A protein surface that mixes exposed leucines and prolines with charges of both signs poses an awkward problem: a binder has to cover the greasy parts without stranding the charged ones away from water. Such a site, on a cysteine methyltransferase from Acidobacteriaceae, was the target for this antibody Fv. All structures and binding effects here were computed, and only experiments could confirm them.

Target sequence: MRSGGKPTRRPTRSSGIDQLSIQQAKKRLLRDASRPEEQRDRAFRLMILSIPPGKVSTYGRVAAAAGYPRYHRAVARLLRTDPPDDLPWHRVLGAGGAIKLHGEAAREQRSRLKLEGVRFLGEKVDMERHEHTFKPWEVYE

Starting antibody: VH: QVQLVQSGAEVKKPGASVKVSCKAFGYTFTDSAMHWVRQAPGQGLEWVGWIILQDQYSKYAQKFQGRVTMTRDTSISTAYMELSRLRSDDTAVYYCARHPFDREYLAMDVWGQGTMVTVSS VL: DIQMTQSPSSVSASVGDRVTIACRASQDILIQLNWYQQRPGKAPQLLIYAASNLQSGVPSRFSGSGSGTDFTLTINSLQPEDFATYYCQQYFPGVYTFGGGTKLEIK

Folding the sequences together gives this model.
């Protein structure tokens, strides 16, 4: 069993300045930047951005592709609480191609998918036709 | 053959509303979306919004939110755009444009002839 | 919203010239960009879709390229009917945005 808490960071050397106040500011910034949830959410966003128009994925497959295979609920939370306009959140579905959103958001998701030529079998996306397969070499840029 | 035919020019006073129609010919109306795009005299194209013609679900550009309503009547293959509380800077040609769901392209491929809407006192 | 910047706003050229028109997105839009041609007094027409694919009936002297944020329309060996205004348009879902246009005039 590992002992101890969070890793200790090596301070950056500075000359002629109050090192205690600067150290506290750096610790706060590094703590925020190193939070596991922020690193995980950044990985989820990268995977979602890689889904092309006319293709879809699931919360579980996004989580697994990002390296967090048991964290499908965290993908859903990310998309529910902070869906930026530059992220194709509409391409991410529940298991079997189900739209899990409700009300207006569900209708918008369905409409955005229709605009991309995504086909529905009843209430669900035709996953055989439209499911995206993530590959290790998919690199955007 | 595929065609969109729009209603005729309109002259309106500030504060009024206008409803422009767009009748579709030669394709399956409900297997598509309709976009509305406007162009003020001497200016560029400005997207107003889209409507999914099967169920009437619509999305509008933020600038028009609360003033525009897009509808359709599937029995006559006609889409409508209504703009309320008109201002002089709403003076423009208004186009409808088809977005079909059965093509490899995700684009506005067929456009109506345009409807001039003039807002003046 | 995604902003689309076209340059130049106008260009003068002669029949037979090669012209290049640029379009820049304020964020990465992959290849989700279309080009439209609008002749004076006419409705726009789809020219190129998904950055580089020519619409049916468009002459091969037109080509599109780019991905991400930087896109280009090229017209080789200009013809008289090519003097028009050209618009790029991104279609990242939910919000559609046109560039400001590039007017191509005869010199």
């Amino acid at each position: 069993m590992r002992s101890g808490g969070k890793p200790t960071r090596r301070p950056t050397r500075s000359s002629g300045i109050d090192q205690l106040s600067i150290q506290q500011a750096k610790k706060r910034l590094l703590r925020d930047a190193s939070r596991p949830e922020e690193q995980r959410d950044r990985a989820f966003r990268l995977m979602i951005l890689s889904i092309p128009p006319g293709k879809v994925s699931t919360y579980g497959r996004v989580a697994a592709a990002a390296g967090y295979p048991r964290y499908h609920r965290a993908v859903a939370r990310l998309l529910r609480t902070d869906p930026p306009d530059d992220l194709p959140w509409h391409r991410v579905l529940g298991a079997g191609g189900a739209i899990k959103l409700h009300g207006e958001a569900a209708r918008e998701q369905r409409s955005r998918l229709k605009l991309e030529g995504v086909r529905f079998l009843g209430e669900k996306v035709d996953m055989e036709r439209h499911e995206h397969t993530f590959k290790p070499w998919e690199v955007y840029e | 053959q595929v065609q969109l035919v729009q209603s005729g020019a309109e002259v309106k006073k500030p504060g009024a509303s206008v409803k422009v129609s767009c009748k579709a010919f030669g394709y399956t109306f409900t297997d598509s979306a309709m976009h509305w795009v406007r162009q003020a005299p001497g200016q560029g194209l400005e997207w107003v919004g889209w409507i999914i013609l099967q169920d009437q679900y619509s999305k509008y550009a933020q600038k028009f939110q609360g003033r525009v309503t897009m509808t359709r009547d599937t029995s006559i293959s006609t889409a409508y755009m209504e703009l309320s509380r008109l201002r002089s800077d709403d003076t423009a040609v208004y186009y409808c444009a088809r977005h079909p769901f059965d093509r490899e392209y995700l684009a506005m491929d067929v456009w109506g002839q345009g409807t001039m809407v003039t807002v003046s006192s | 919203d995604i902003q689309m910047t076209q340059s130049p706003s106008s260009v003068s050229a002669s029949v037979g010239d090669r012209v290049t028109i640029a379009c820049r997105a304020s964020q990465d839009i992959l290849i989700q960009l279309n080009w439209y041609q609008q002749r004076p007094g006419k409705a726009p027409q789809l020219l190129i879709y998904a950055a580089s694919n020519l619409q049916s009936g468009v002459p091969s002297r037109f080509s599109g390229s780019g991905s991400g944020t930087d896109f280009t329309l090229t017209i080789n060996s200009l013809q008289p009917e090519d003097f028009a205004t050209y618009y790029c348009q991104q279609y990242f879902p939910g919000v559609y945005t046109f560039g400001g246009g590039t007017k191509l005039e005869i010199k």

Antibody residues are labelled VH or VL and numbered sequentially along each chain. Each trial was built on, and compared with, the current lead, initially this starting antibody.

VH Leu106Asp + VL Tyr96Met ranked far worse. VH Leu106, in CDR-H3, had rested against target Glu116, while VL Tyr96 grazed target Leu115. No reliable pose emerged, but replacing a nonpolar contact with a carboxylate beside a glutamate was plausibly costly.

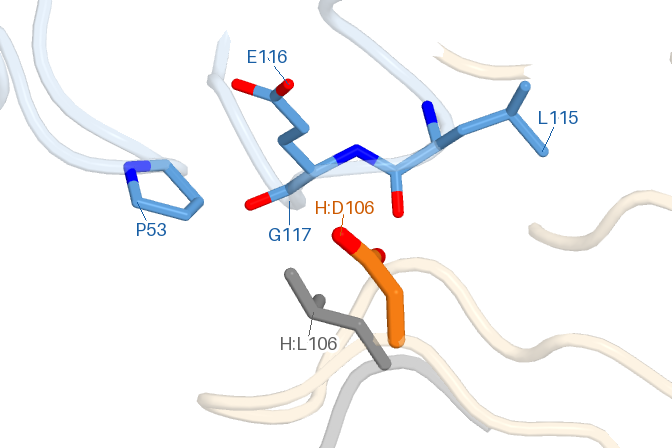
VH Leu106Asp overlaid on the earlier pose near target Leu115 and Glu116, with the old side chain gray, the new one orange and target residues blue. Throughout, dashed lines are the polar contacts of just the one model drawn; the discussion ignores those that don't recur across predictions.

With VH Asp55Tyr + VH Tyr57Met, predicted binding was sharply reduced. In CDR-H2, Asp55 had only brushed target Lys114, but Tyr57 had hydrogen-bonded to target Glu104 and lain along helical Arg107, Glu108 and Ser111. The new contacts were uncertain; methionine may have been a poor substitute for that broad ring.

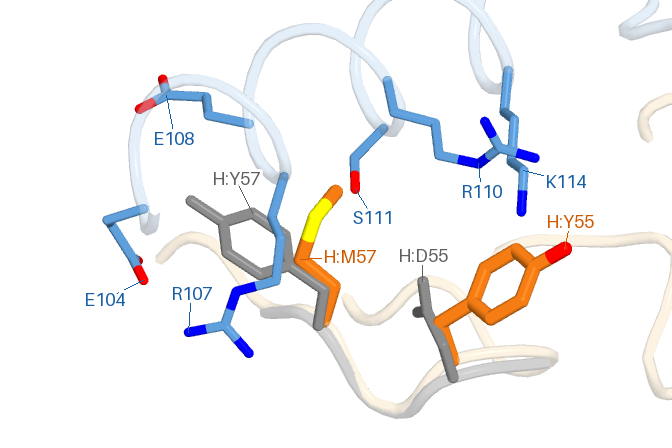
VH Asp55Tyr + VH Tyr57Met on the earlier pose, beside target Glu104, Arg107 and Lys114.

VH Gln54His + VH Tyr57Arg + VL Tyr96Pro came out far behind in the prediction. It removed the same VH ring and the glutamine that hydrogen-bonded to target Lys114, while proline may have distorted CDR-L3. These effects could not be separated.

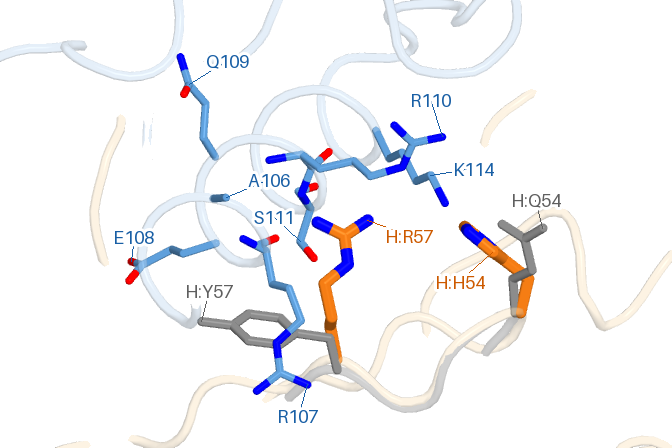
VH Gln54His + VH Tyr57Arg on the earlier pose, near target Arg107, Glu108 and Lys114.

VH Met108Leu + VL Gln32Gly + VL Gln55Glu was strongly disfavored by the calculation. Of these positions, only VL Gln32 had steadily engaged the target, at Pro53 and Arg91. Glycine perhaps left Pro53 uncovered or loosened CDR-L1, though no dependable structure showed this.

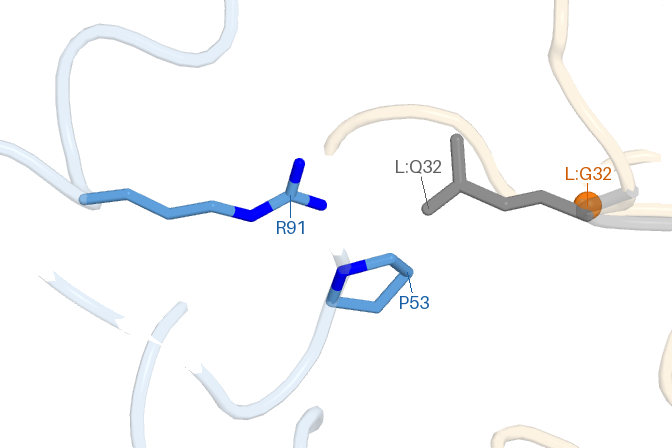
VL Gln32Gly on the earlier pose, facing target Pro53 and Arg91.

VH His99Phe + VH Ala107Gly, both in CDR-H3, ranked much worse. The alanine had no stable contact, but the histidine had pressed against target Leu115 and hydrogen-bonded to its backbone. Phenylalanine cannot make that bond, one possible reason the variant found no convincing fit.

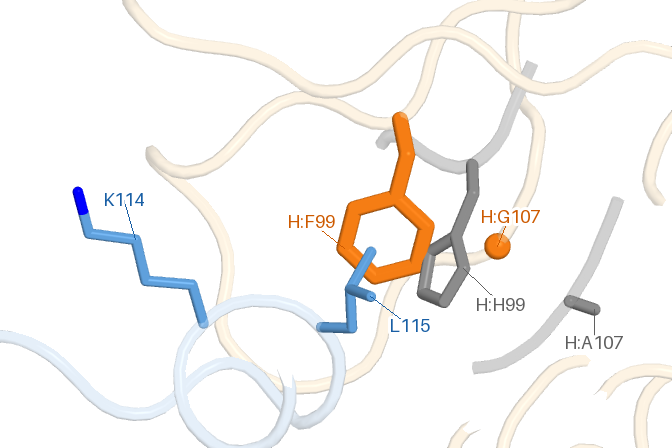
VH His99Phe + VH Ala107Gly with target Lys114 and Leu115.

VH Ala33Tyr + VH Trp50His was far inferior by the score. The tryptophan had covered target Ser111 and Leu115, with the alanine just reaching the latter. The pose was unresolved, but histidine offered less nonpolar surface, and tyrosine may have crowded the leucine.

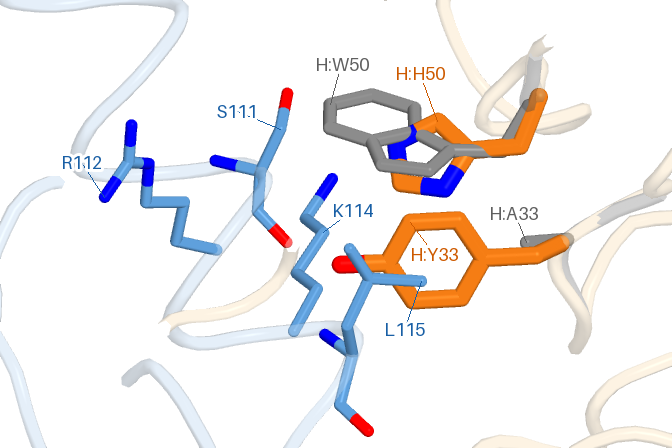
VH Ala33Tyr + VH Trp50His on the earlier pose, around target Ser111 and Leu115.

VH Gln54Asp + VH Gln56Gly improved predicted binding and became the current lead. The pose shifted, and the hydrogen bond from VH 54 to target Lys114 became a salt bridge. That charge pairing may have helped, although the glycine, without a steady contact itself, could also have eased the CDR-H2 turn.

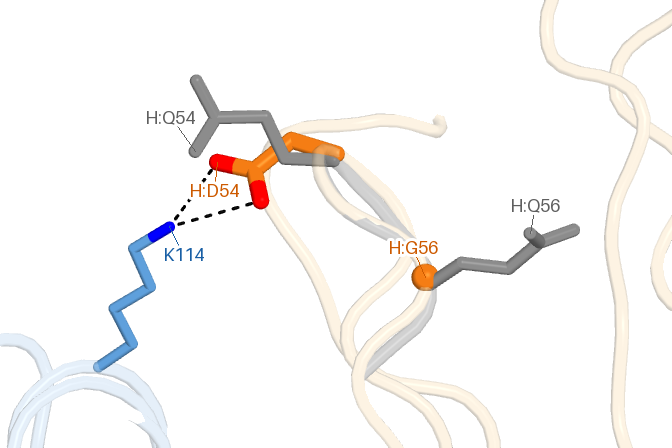
VH Gln54Asp + VH Gln56Gly near target Lys114, with the old binder laid onto the new pose.

VL Asn53Tyr + VL Tyr96Met left predicted binding essentially unchanged and was not kept. Neither new side chain held onto the target, though a shifted pose brought VH Glu104 against target Gly54. Tolerance of VL Met96 here suggested that VH Leu106Asp had been the main liability in the first trial.

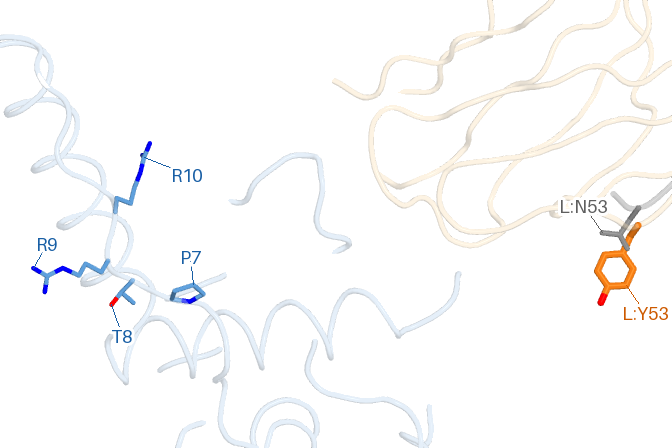
VL Asn53Tyr with target Pro7, Thr8, Arg9 and Arg10.

VH Asp54Asn + VH Leu106Val + VL Gly94Ala came out ahead in the prediction and took over as the current lead. VH 54 lost its salt bridge, and VH Val106 only skimmed target Leu115 and Glu116. However, the pose moved, VL Ala94 settled against target Arg112, and VH Tyr57 gained a hydrogen bond to target Glu108. Those gains apparently outweighed the losses.

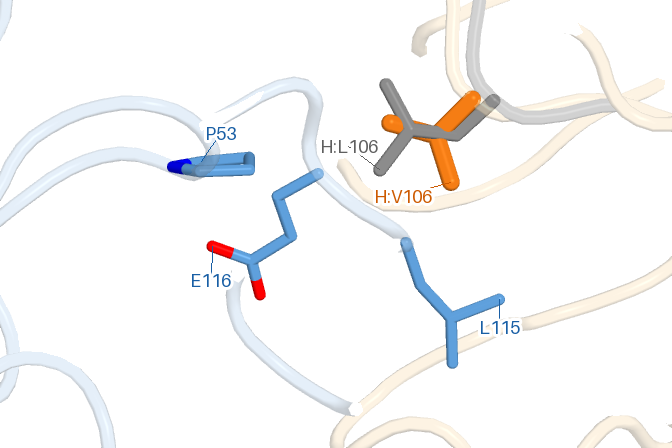
VH Leu106Val beside target Pro53, Leu115 and Glu116.

For VH Asp55Gly + VL Ser52Ala, predicted binding was greatly reduced. In the current lead, VH Asp55 formed a salt bridge with target Lys114, whereas the serine had no lasting contact. No trustworthy pose remained, possibly because glycine removed that charge or made the loop too flexible.

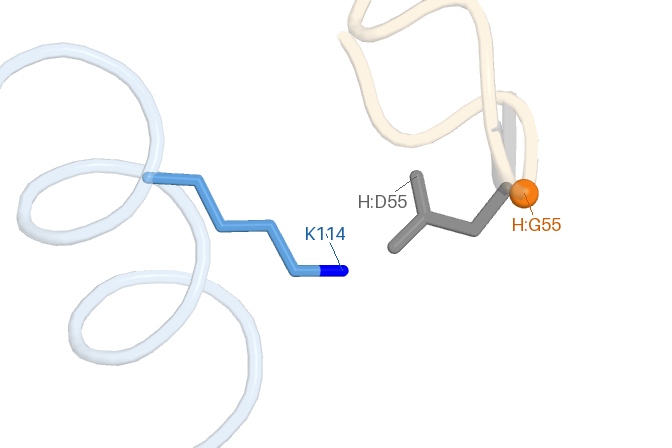
VH Asp55Gly on the earlier pose, near target Lys114.

VH Ile52Leu + VH Asp55Gln + VL Gln32Asp ranked far worse. It neutralized the same aspartate, reshaped the side chain lying on target Ser111 and Leu115, and put a charge by target Pro53. Any attraction between VL Asp32 and target Arg91 seemed insufficient to compensate, though the new contacts were unknown.

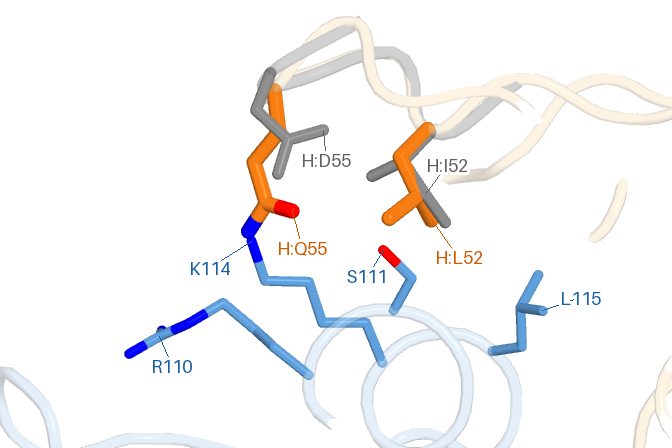
VH Ile52Leu + VH Asp55Gln on the earlier pose, alongside target Ser111, Lys114 and Leu115.

VH Asp31Ser + VH Phe101Asp was heavily disfavored by the calculation. VH Asp31 had formed a salt bridge with target Arg119, which also hydrogen-bonded to the VH Phe101 backbone. The ring had covered target Lys114 and Leu115. The variant could not be placed reliably, but probably sacrificed both charge pairing and nonpolar burial.

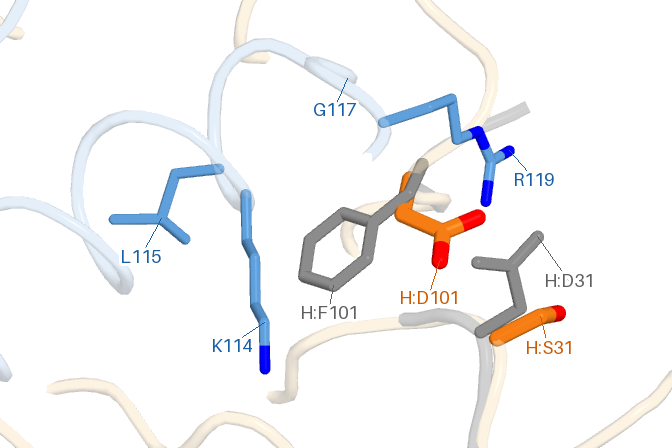
VH Asp31Ser + VH Phe101Asp on the earlier pose, with target Lys114, Leu115 and Arg119.

VH Val106Leu + VL Gln32Ala was far superior by the score and became the current lead. The restored leucine lay against target Pro53 and Glu116, while VL Ala32 kept the Pro53 contact without the hydrogen bond to target Arg91. As the antibody resettled, VH Lys59 formed a salt bridge with target Asp85, VL Ile2 met target Asp86, and VL Leu30 met target Pro52. Meanwhile, VH Asp31 let go of target Arg119, and VH Tyr57 of target Glu104. A longer side chain and a shorter one may together have fitted better around Pro53, but neither mutation was tested alone.

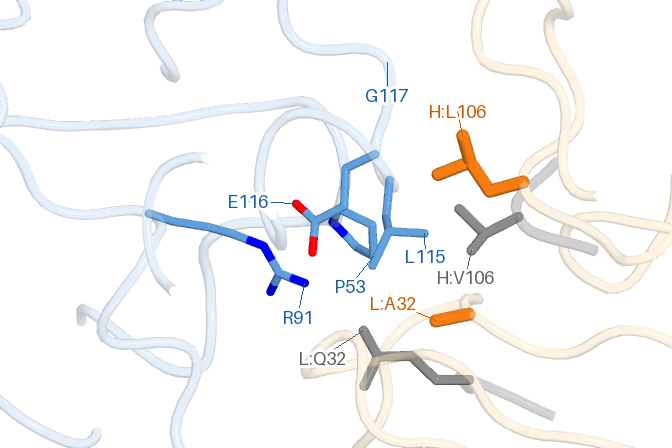
VH Val106Leu + VL Gln32Ala among target Pro53, Arg91 and Glu116.

VH Ile52Leu + VH Tyr57Phe fell far behind in the prediction. The isoleucine had sat on target Ser111 and Leu115, and the tyrosine on target Arg107 and Glu108. With no credible new pose, contacts did not readily explain why such conservative changes cost so much; branching or the hydroxyl may have mattered.

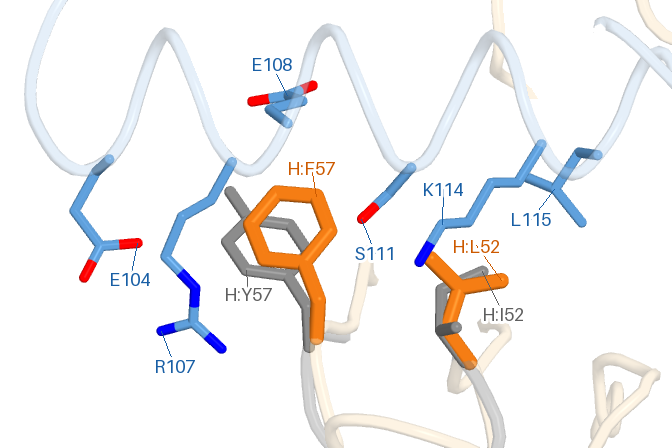
VH Ile52Leu + VH Tyr57Phe on the earlier pose, along target Arg107, Glu108, Ser111 and Leu115.

After VH Asp55Glu + VH His99Glu, predicted binding was much reduced. The aspartate had by now only brushed target Arg107 and Lys114, while the histidine still held target Leu115 and its backbone. A carboxylate against that leucine seemed the likelier problem, though the geometry stayed uncertain.

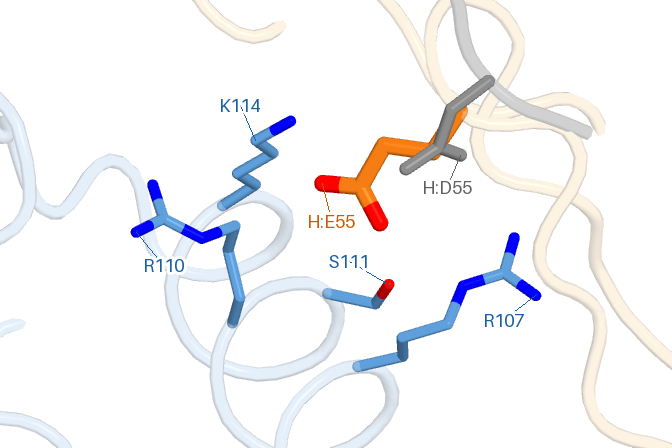
VH Asp55Glu near target Arg107, Arg110 and Lys114.

VH Leu106Asn + VL Tyr91Met ranked much worse. Both original side chains had leaned on target Pro53, the leucine also on target Glu116. No clear pose formed, perhaps because a polar amide and a flexible methionine enclosed the proline poorly.

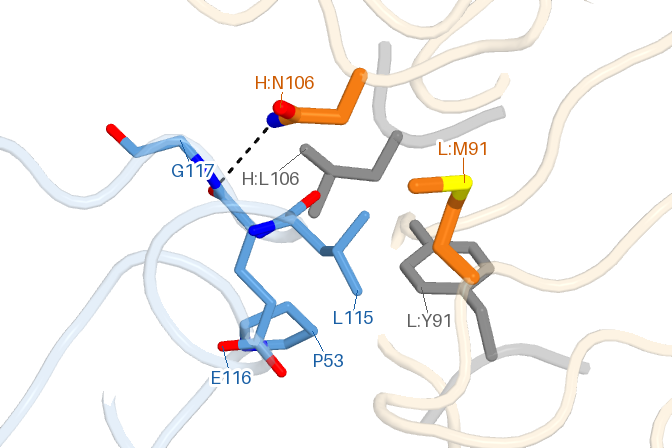
VH Leu106Asn + VL Tyr91Met with target Pro53, Leu115 and Glu116.

The best design overall was the one reached through VH Val106Leu + VL Gln32Ala. It ranked far better than the start and had a confidently predicted interface. Its net changes were VH Gln54Asn + VH Gln56Gly + VL Gln32Ala + VL Gly94Ala.

Final antibody: VH: QVQLVQSGAEVKKPGASVKVSCKAFGYTFTDSAMHWVRQAPGQGLEWVGWIILNDGYSKYAQKFQGRVTMTRDTSISTAYMELSRLRSDDTAVYYCARHPFDREYLAMDVWGQGTMVTVSS VL: DIQMTQSPSSVSASVGDRVTIACRASQDILIALNWYQQRPGKAPQLLIYAASNLQSGVPSRFSGSGSGTDFTLTINSLQPEDFATYYCQQYFPAVYTFGGGTKLEIK

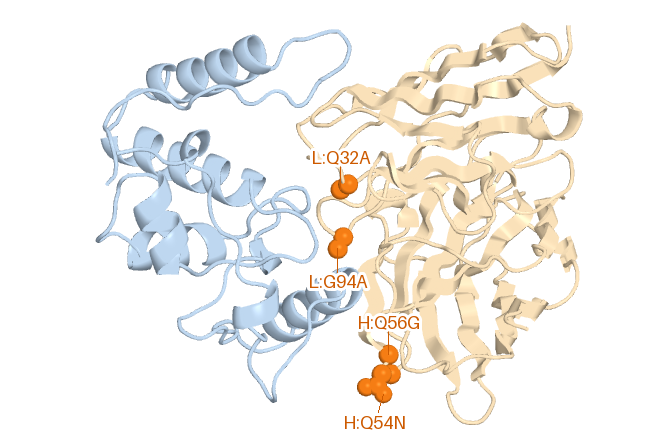
The final complex, with the target pale blue, the binder pale orange and side chains that differ from the start as orange spheres.

The predictions favored a binder that enclosed target Leu115 and Pro53 in nonpolar surface. Around Leu115, that meant VH Trp50, Ile52 and Phe101, with VH His99 supplying a hydrogen bond to the target backbone. Around Pro53, it meant aliphatic VH Leu106, aromatic VL Tyr91 and Phe92, and a small alanine at VL 32. At the charged edges, the favored arrangement had the VH Tyr57 ring across target Arg107 and Glu108, positive VH Lys59 paired with target Asp85 and Glu108, and compact VL Ala94 against target Arg112.

The calculation disfavored variants with acids at VH 99, 101 or 106, asparagine at VH 106, or replacements at VH 50, 52, 55, 57 or 99, although each came with other mutations and individual blame remained uncertain. Close fit appeared to matter more than keeping every polar bond, since those from VH 54 and VL 32 were given up in designs that ranked better.